Fitting a minibinder to a phage protein

A tyrosine on a helical stretch is the landmark of this site on the target, a phage protein, possibly a single domain of it. The site also takes in several strands and a loop near the N terminus. The structures and outcomes described here all come from computation, and none has been measured.

The target sequence is: MSRYRRVNLDGLSVSETRSAAAALLPGTFATISAADKFAQAATASGRLYVVNPAYHQGLSIRDAVPVDDSAVGEYVEEGRELAVLCPAGTYAKDTPIKLGTNGQGAIASDDTDGVLGYSQDAATLTAPDFIRVRFRVGTVAAPAP

The starting binder, 77 residues long, is: QSRRRTFYTLYVRRRDENGRLRRYEINIGFKDGRFLVHYSSYDDEDDEYYGTMTEQELADFLYSKGFKLIHLREYRQ

Modelled complex:
């Protein structure tokens, strides 16, 4: 069961489509590769997107967009709220979220982490699930002395 | 004959029976002679549909719900 059934959570968005370079889970971050395809994001540099479900193929938010099929990416724009696939953990409102592994979000706790946005949910996830993230870049404060 | 698939996202609004504004995203694909339609409300998570429709059923659905179009986005593979 998923906390969200849709990645785009608040109206008209900026989106693009490209073929998927590999199977892509909705709610994960993607970049546009040199081959002009969506690829799972390894870094948050450049144009950054969150993968939509492939509704045009009858697939749900838990179904990967198949390799070489058309993927729709929601552009990570300032202030946009998107459902981001995140690992198990405890999330509070305004928990900072960074790019994690496998294109997922992750809690940003290290002062070298690049914050992409902030959780709008208070939730304890027992398995990977979606977190509403409002995007706004930032940093994590250095640990207090 | 088509070598490319076209699919759409419609951003629409309507007023519900209580006069409240409800915004929706409608995703439309086409496969095996039928439309694949997913819609959901940004304002009511339980207001969601997924299924297949003929062209006439889709037209009737859009008309009967009273959706007003905000924006149509067309995608090509």
């Amino acid at each position: 069961m998923s906390r969200y059934r849709r990645v785009n959570l608040d109206g008209l968005s900026v989106s693009e489509t490209r073929s998927a370079a590999a199977a892509l889970l909705p709610g994960t971050f993607a970049t546009i590769s040199a081959a002009d395809k969506f690829a799972q994001a390894a870094t948050a540099s450049g144009r950054l997107y969150v993968v939509n479900p492939a509704y045009h193929q009858g697939l749900s938010i838990r179904d990967a967009v198949p390799v070489d099929d058309s993927a729709v990416g929601e552009y990570v724009e300032e202030g946009r709220e998107l459902a981001v696939l995140c690992p198990a953990g405890t999330y509070a409102k305004d928990t900072p979220i960074k790019l994690g592994t496998n294109g997922q979000g992750a809690i940003a706790s290290d002062d070298t982490d690049g914050v992409l946005g902030y959780s709008q949910d208070a939730a304890t996830l027992t398995a990977p699930d979606f977190i509403r993230v409002r995007f706004r870049v930032g940093t994590v404060a250095a640990p207090a002395p | 004959q088509s070598r490319r698939r076209t699919f759409y996202t419609l951003y629409v609004r309507r007023r519900d029976e209580n006069g409240r504004l409800r915004r929706y995203e409608i995703n439309i694909g086409f496969k095996d002679g039928r439309f694949l339609v997913h819609y959901s409300s940004y304002d009511d998570e339980d207001d969601e549909y997924y299924g297949t429709m003929t062209e006439q059923e889709l037209a009737d659905f859009l008309y009967s719900k009273g959706f007003k179009l905000i924006h149509l986005r067309e995608y090509r593979q």

The first mutant changes histidine 38 to methionine and glutamine 77 to tyrosine, and the predicted effect is strongly negative. In the starting binder, His38 on strand 3 rests against the landmark, target Tyr55, while the terminal Gln77 lies on target Ser70 and hydrogen bonds to the backbone of Asp68. The mutant cannot be placed reliably on the target, so there are no new contacts to interpret. The starting design remains the incumbent, the best design so far.

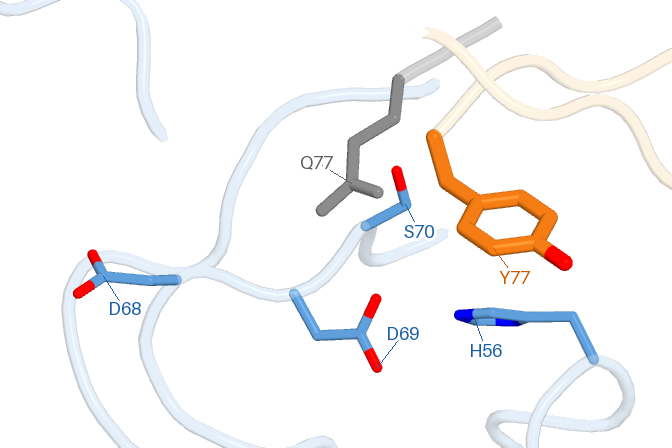
Glutamine 77 to tyrosine, with the old side chain in gray, the new one in orange, and target His56, Asp68, Asp69 and Ser70 in blue. The close-ups each come from a single predicted structure, whose polar contacts are dashed; the text counts only contacts that most of the models share.

Changing leucine 36 to valine and tyrosine 42 to phenylalanine has a positive predicted effect. On strand 3, Leu36 leans on target Gln57, whereas the shorter valine only grazes that region. Tyr42, in a binder loop, lies along target Arg6 and Asn8 through Gly11, with a hydrogen bond to Asn8. Phenylalanine gives up that bond and Arg6 but still covers Asn8 through Gly11, which suggests that the ring matters more than its hydroxyl. Either substitution could supply the gain, and both pass into the new incumbent.

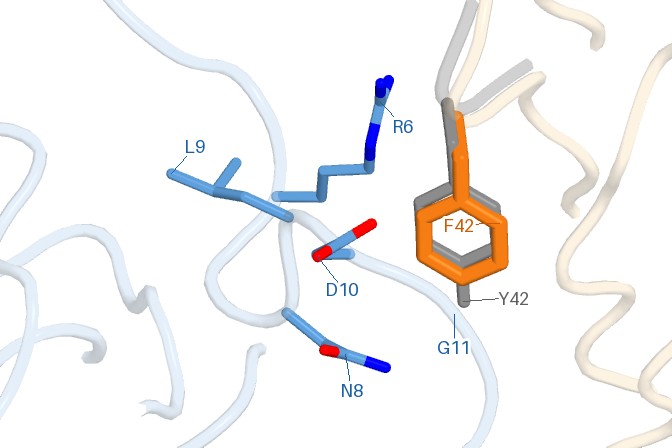
Tyrosine 42 to phenylalanine, beside target Arg6 and Asn8 through Gly11.

For tyrosine 75 to histidine, the predicted effect is positive. On strand 5, the tyrosine hydrogen bonds to target Ser15 and covers Thr17 and Val72. Histidine keeps that packing and bonds to Thr17 instead, while binder Arg73 settles against target Ser15. The smaller polar ring probably fits these hydroxyl-bearing residues better and leaves its neighbor room. His75 is carried forward.

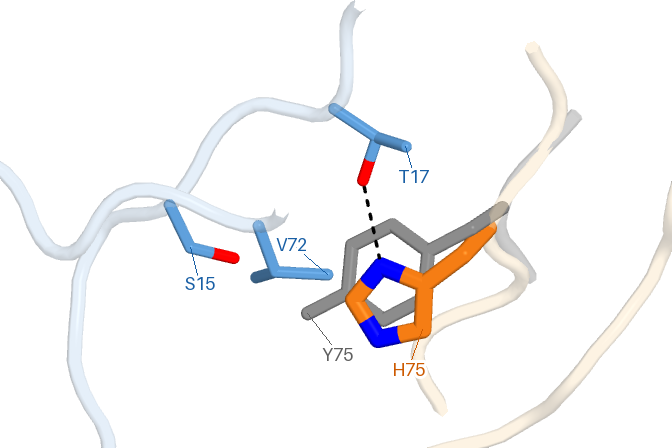
Tyrosine 75 to histidine, with target Ser15, Thr17 and Val72.

The next mutant pairs arginine 23 to serine with histidine 71 to asparagine, for a large negative predicted effect. Arg23 on strand 2 forms a salt bridge with target Asp10, and His71 on strand 5 sits against target Leu12. Neither replacement holds a lasting contact, and binder Tyr11 also comes off Leu12. The shorter side chains apparently cannot reach the target loop, though their shares of the loss cannot be separated.

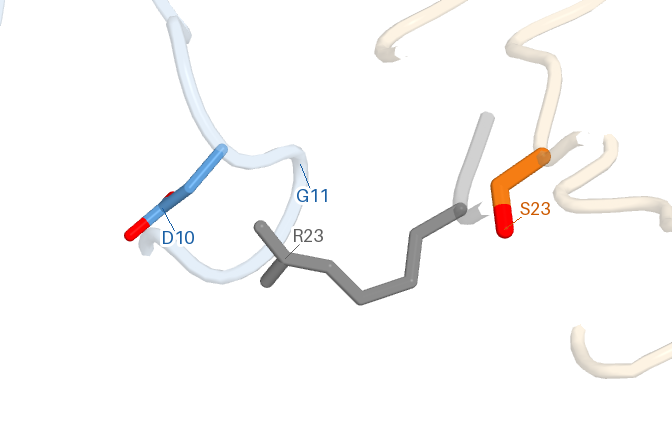
Arginine 23 to serine, near target Asp10 and Gly11.

With histidine 38 to tryptophan and phenylalanine 42 to methionine, the predicted effect is strongly negative. Tryptophan retains target Tyr55 and extends to Ser60, but methionine holds only Gly11 of the target stretch that phenylalanine covers. Binder Glu25 also loses its hydrogen bond to target Asn8. Poorer coverage of the loop is a plausible cause, although the bulky tryptophan may contribute.

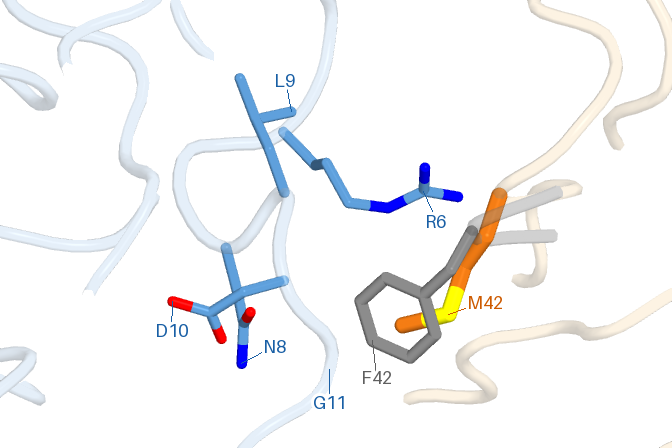
Phenylalanine 42 to methionine, with target Arg6 and Asn8 through Gly11.

Asparagine 27 to valine is predicted to be about neutral. This strand 2 position lies against target Tyr55 with either side chain, and valine adds His56. Elsewhere, binder Arg73 stops packing against target Ser15, and binder Gln77 loses its bond to the Asp68 backbone. Gains and losses may simply cancel, and the incumbent keeps Asn27.

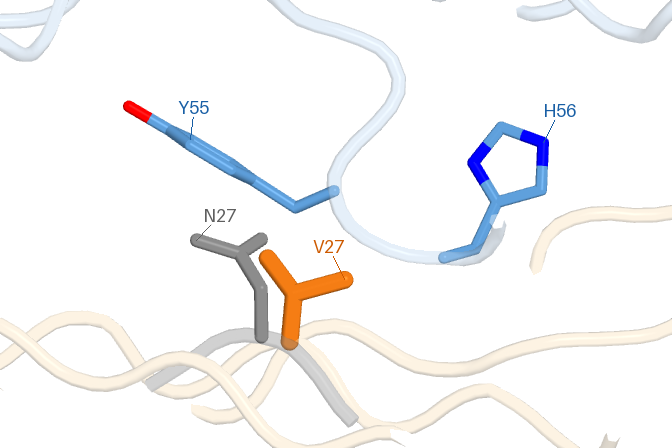
Asparagine 27 to valine, beside target Tyr55 and His56.

Lysine 31 to serine, together with glutamine 77 to tyrosine, gives a strongly negative predicted effect. Lys31 on strand 2 only brushes target Gln57, and serine has no stable partner. In the incumbent, Gln77 hydrogen bonds to target Ser19 and the Asp68 backbone; tyrosine trades these for a bond to Ser70 and packing against Thr17. Farther off, binder Tyr11 leaves target Leu12 and binder Glu25 loses its bond to Asn8. Both mutants carrying Tyr77 have fared badly, which casts suspicion on a large ring here without isolating it.

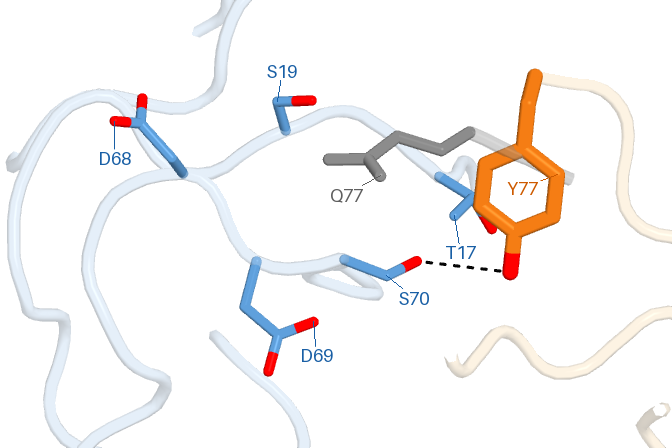
Glutamine 77 to tyrosine, among target Thr17, Ser19, Asp68 and Ser70.

When phenylalanine 42 to methionine is combined with histidine 75 to glutamine, the predicted effect is negative by a wide margin. Gln75 hydrogen bonds to target Ser15 and Thr17 and still meets Val72, which looks reasonable. Met42, however, touches just Arg6 and Asp10 of the target loop, and binder Tyr11 and His71 both lose target Leu12. The contacts point toward the missing ring at 42, though again a second substitution clouds the reading.

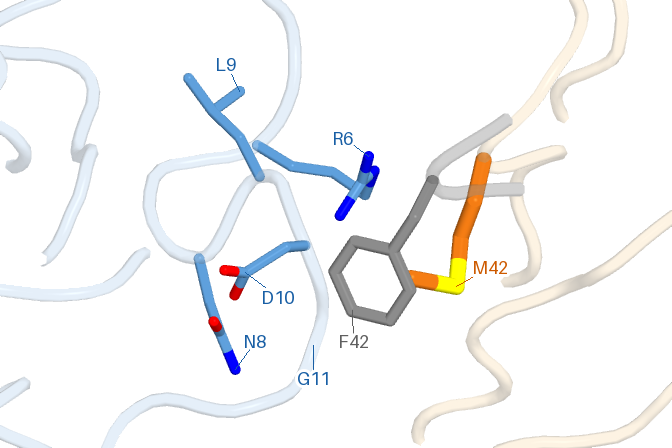
Phenylalanine 42 to methionine, alongside target Arg6, Asn8, Leu9, Asp10 and Gly11.

On its own, histidine 38 to methionine has essentially no predicted effect. Methionine lies against target Tyr55 as histidine does, so a flexible nonpolar chain seems able to stand in for the ring. Binder Gln77 loses its bonds to target Ser19 and Asp68 at no evident cost. This makes Tyr77 the likelier problem in the first mutant, although the background has since changed. His38 stays.

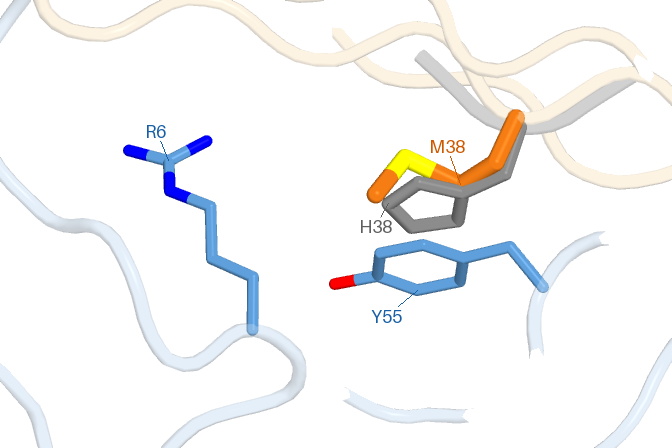
Histidine 38 to methionine, with target Arg6 and Tyr55.

The predicted effect of serine 40 to arginine is negative. Ser40 on strand 3 hydrogen bonds to target Arg6, whereas the new arginine finds no consistent partner and the binder docks differently. A long cation next to another arginine probably brings both crowding and charge repulsion.

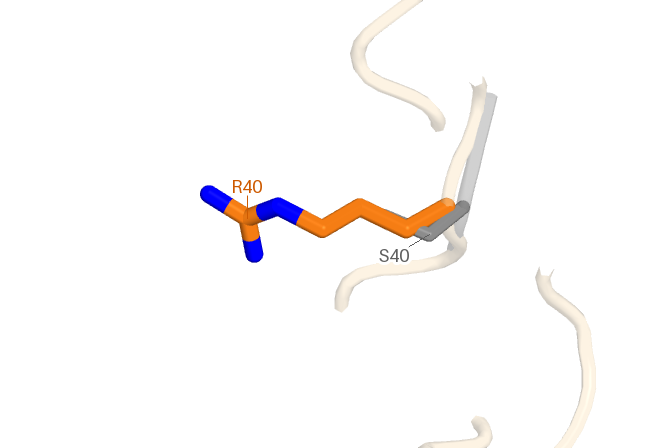
Serine 40 to arginine, with the old binder laid onto the new pose and no target residue near enough to draw.

Changing phenylalanine 42 to glutamine has a large negative predicted effect. Glutamine abandons target Asn8 through Gly11 and contacts only Arg6, while binder Tyr11 and His71 both come away from target Leu12. A new salt bridge from binder Glu45 to Arg6 does not compensate. Here position 42 is tested alone, and the result suggests that its flat, nonpolar ring helps seat the neighboring side chains on the loop as well.

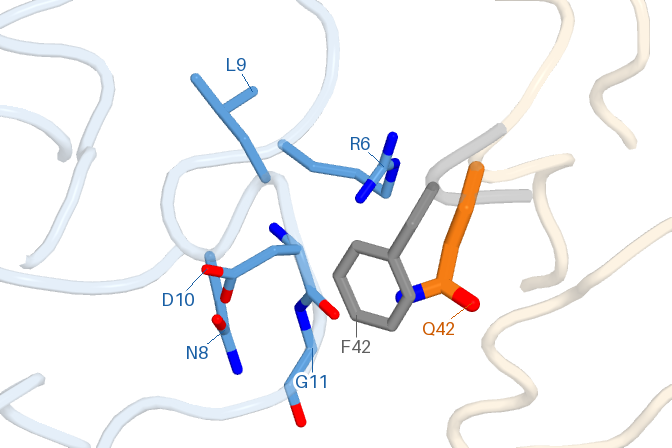
Phenylalanine 42 to glutamine, near target Arg6 and Asn8 through Gly11.

For phenylalanine 7 to leucine, the predicted effect comes out negative. From strand 1, Phe7 spans His56 on the target helix and Ser70 and Val72 on a target strand. Leucine keeps none of these, and binder Tyr11 slips from target Gly11 and Leu12 to Ser13. Hydrophobicity alone seems insufficient without the reach and breadth of the ring.

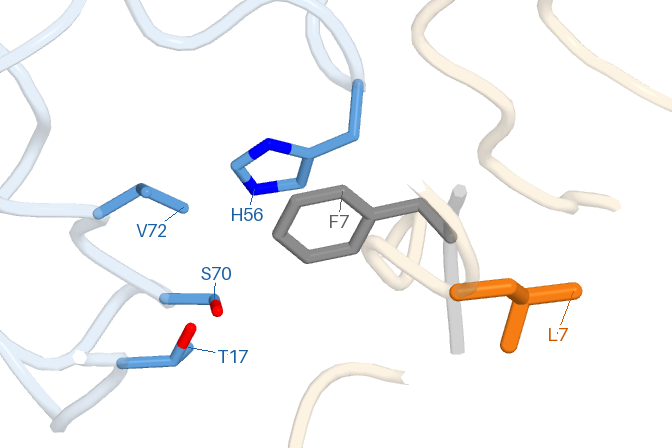
Phenylalanine 7 to leucine, with target Thr17, His56, Ser70 and Val72.

Glycine 66 to proline and glutamine 77 to asparagine together have a positive predicted effect. The shorter amide at 77 releases the backbone of target Asp68, keeps the hydrogen bond to Ser19, adds one to Ser70 and nestles against Thr17 and Arg18. Binder position 66 has no persistent target contact before or after, though proline could stiffen its loop. Either change could account for the gain, and this mutant becomes the incumbent.

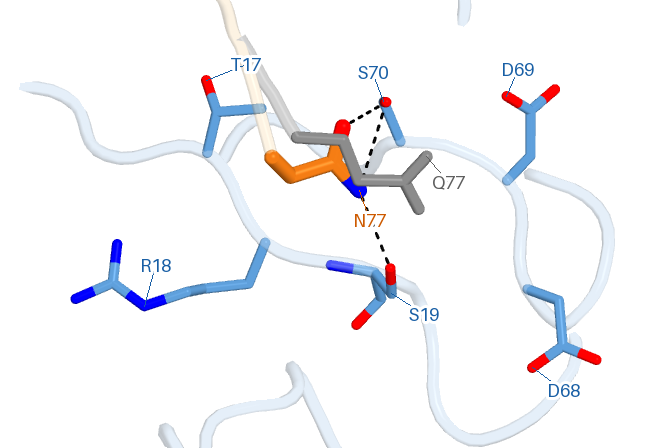
Glutamine 77 to asparagine, among target Thr17, Arg18, Ser19 and Ser70.

With phenylalanine 42 to histidine, the predicted effect is strongly negative. Histidine retains target Asn8 and Gly11 but loses Leu9 and Asp10, and binder Asn77 comes off target Thr17. Aromatic character alone is apparently not enough: the smaller, more polar ring covers less of the loop than a six-membered one.

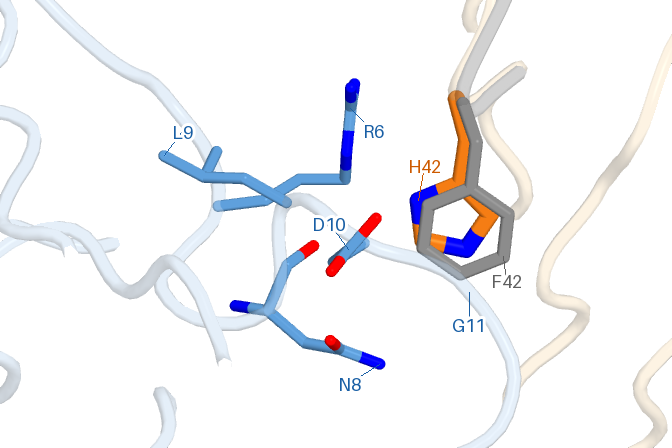
Phenylalanine 42 to histidine, beside target Arg6 and Asn8 through Gly11.

A mutant carrying lysine 31 to glutamine and histidine 75 to leucine shows a large negative predicted effect. In the current incumbent, Lys31 hydrogen bonds to both the side chain and backbone of target Gln57, which glutamine merely skims. Leucine cannot reproduce the bond from His75 to target Thr17 and makes only glancing contact with Thr17 and Val72. The salt bridge from binder Arg23 to target Asp10 also disappears. Lost polar contacts probably explain the result, but neither substitution can be singled out.

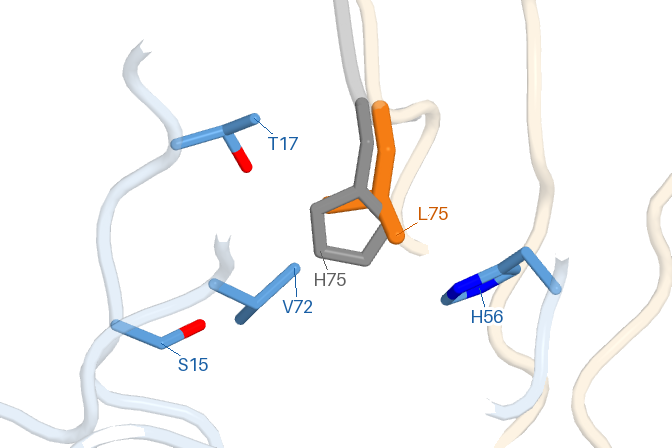
Histidine 75 to leucine, with target Ser15, Thr17, His56 and Val72.

Arginine 73 to phenylalanine is negative in its predicted effect. From strand 5, arginine hydrogen bonds to target Ser15 and the backbone of Ser13. Phenylalanine lies against Ser15 but has no side-chain donor, and binder Arg23 and Phe42 both lose their hold on target Asp10. This polar patch appears to reward hydrogen bonding over plain packing.

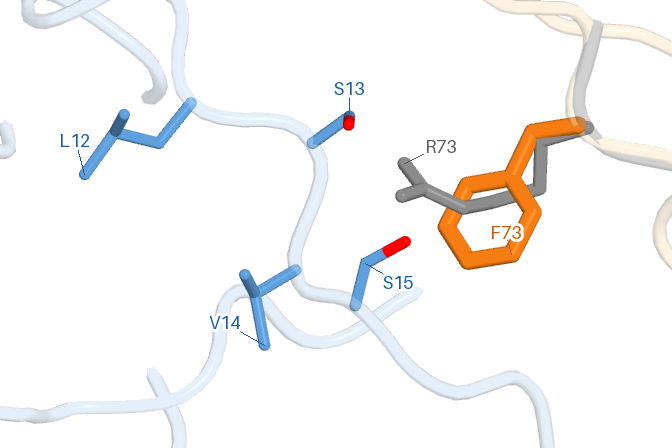
Arginine 73 to phenylalanine, along target Leu12 through Ser15.

For valine 36 to proline with histidine 71 to glutamate, the predicted effect is roughly neutral. Proline sits more closely against target His56, Gln57 and Gly58 than valine does, and glutamate maintains contact with target Leu12, presumably through its methylene groups. Binder Tyr50 shifts from target Gly58 to Tyr55, Ser60 and the Arg5 backbone. The contacts rearrange without a clear advantage, and the incumbent stands.

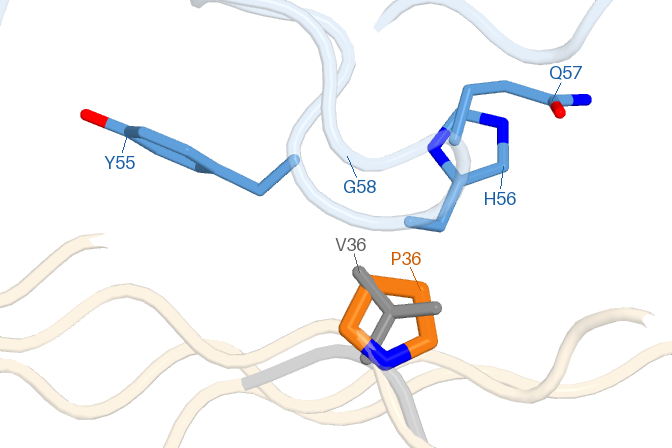
Valine 36 to proline, beside target Tyr55 through Gly58.

The best design overall therefore carries leucine 36 to valine, tyrosine 42 to phenylalanine, glycine 66 to proline, tyrosine 75 to histidine and glutamine 77 to asparagine. Their combined predicted effect relative to the start is strongly positive, and the interface is modelled with confidence.

Its sequence is: QSRRRTFYTLYVRRRDENGRLRRYEINIGFKDGRFVVHYSSFDDEDDEYYGTMTEQELADFLYSKPFKLIHLREHRN

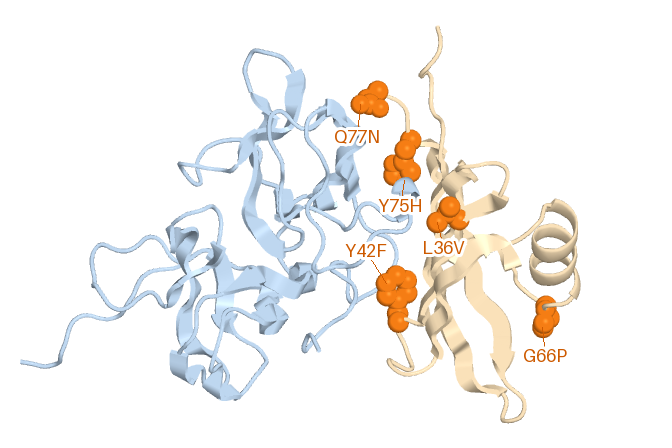
The whole final complex, with the target in pale blue, the binder in pale orange and the side chains that differ from the start as orange spheres.

Against the target's N-terminal loop, the predictions favor a six-membered aromatic ring at binder position 42, lying across Asn8 through Gly11. Around it, the favored design has Arg23 paired with target Asp10, Glu48 paired with target Arg5, a small serine at 40 beside target Arg6, and Tyr11 and a sufficiently long side chain at 71 against target Leu12. Several of the poorest mutants lose contact with that leucine.

Along the target's strands, rich in serine and threonine, the predictions favor polar side chains of the proper reach: arginine at 73, histidine at 75 and, less certainly, asparagine at 77. Binder Phe7 links this region to the target helix. Near the helix there is more latitude, with valine tolerated at 27, methionine at 38 and apparently proline at 36. The changes to avoid, as predicted, are a smaller polar residue at 42, arginine at 40, leucine at 7 and a nonpolar ring at 73. Paired substitutions also argue, less directly, against methionine at 42, leucine at 75, tyrosine at 77 and shortening the side chains at 23, 31 and 71.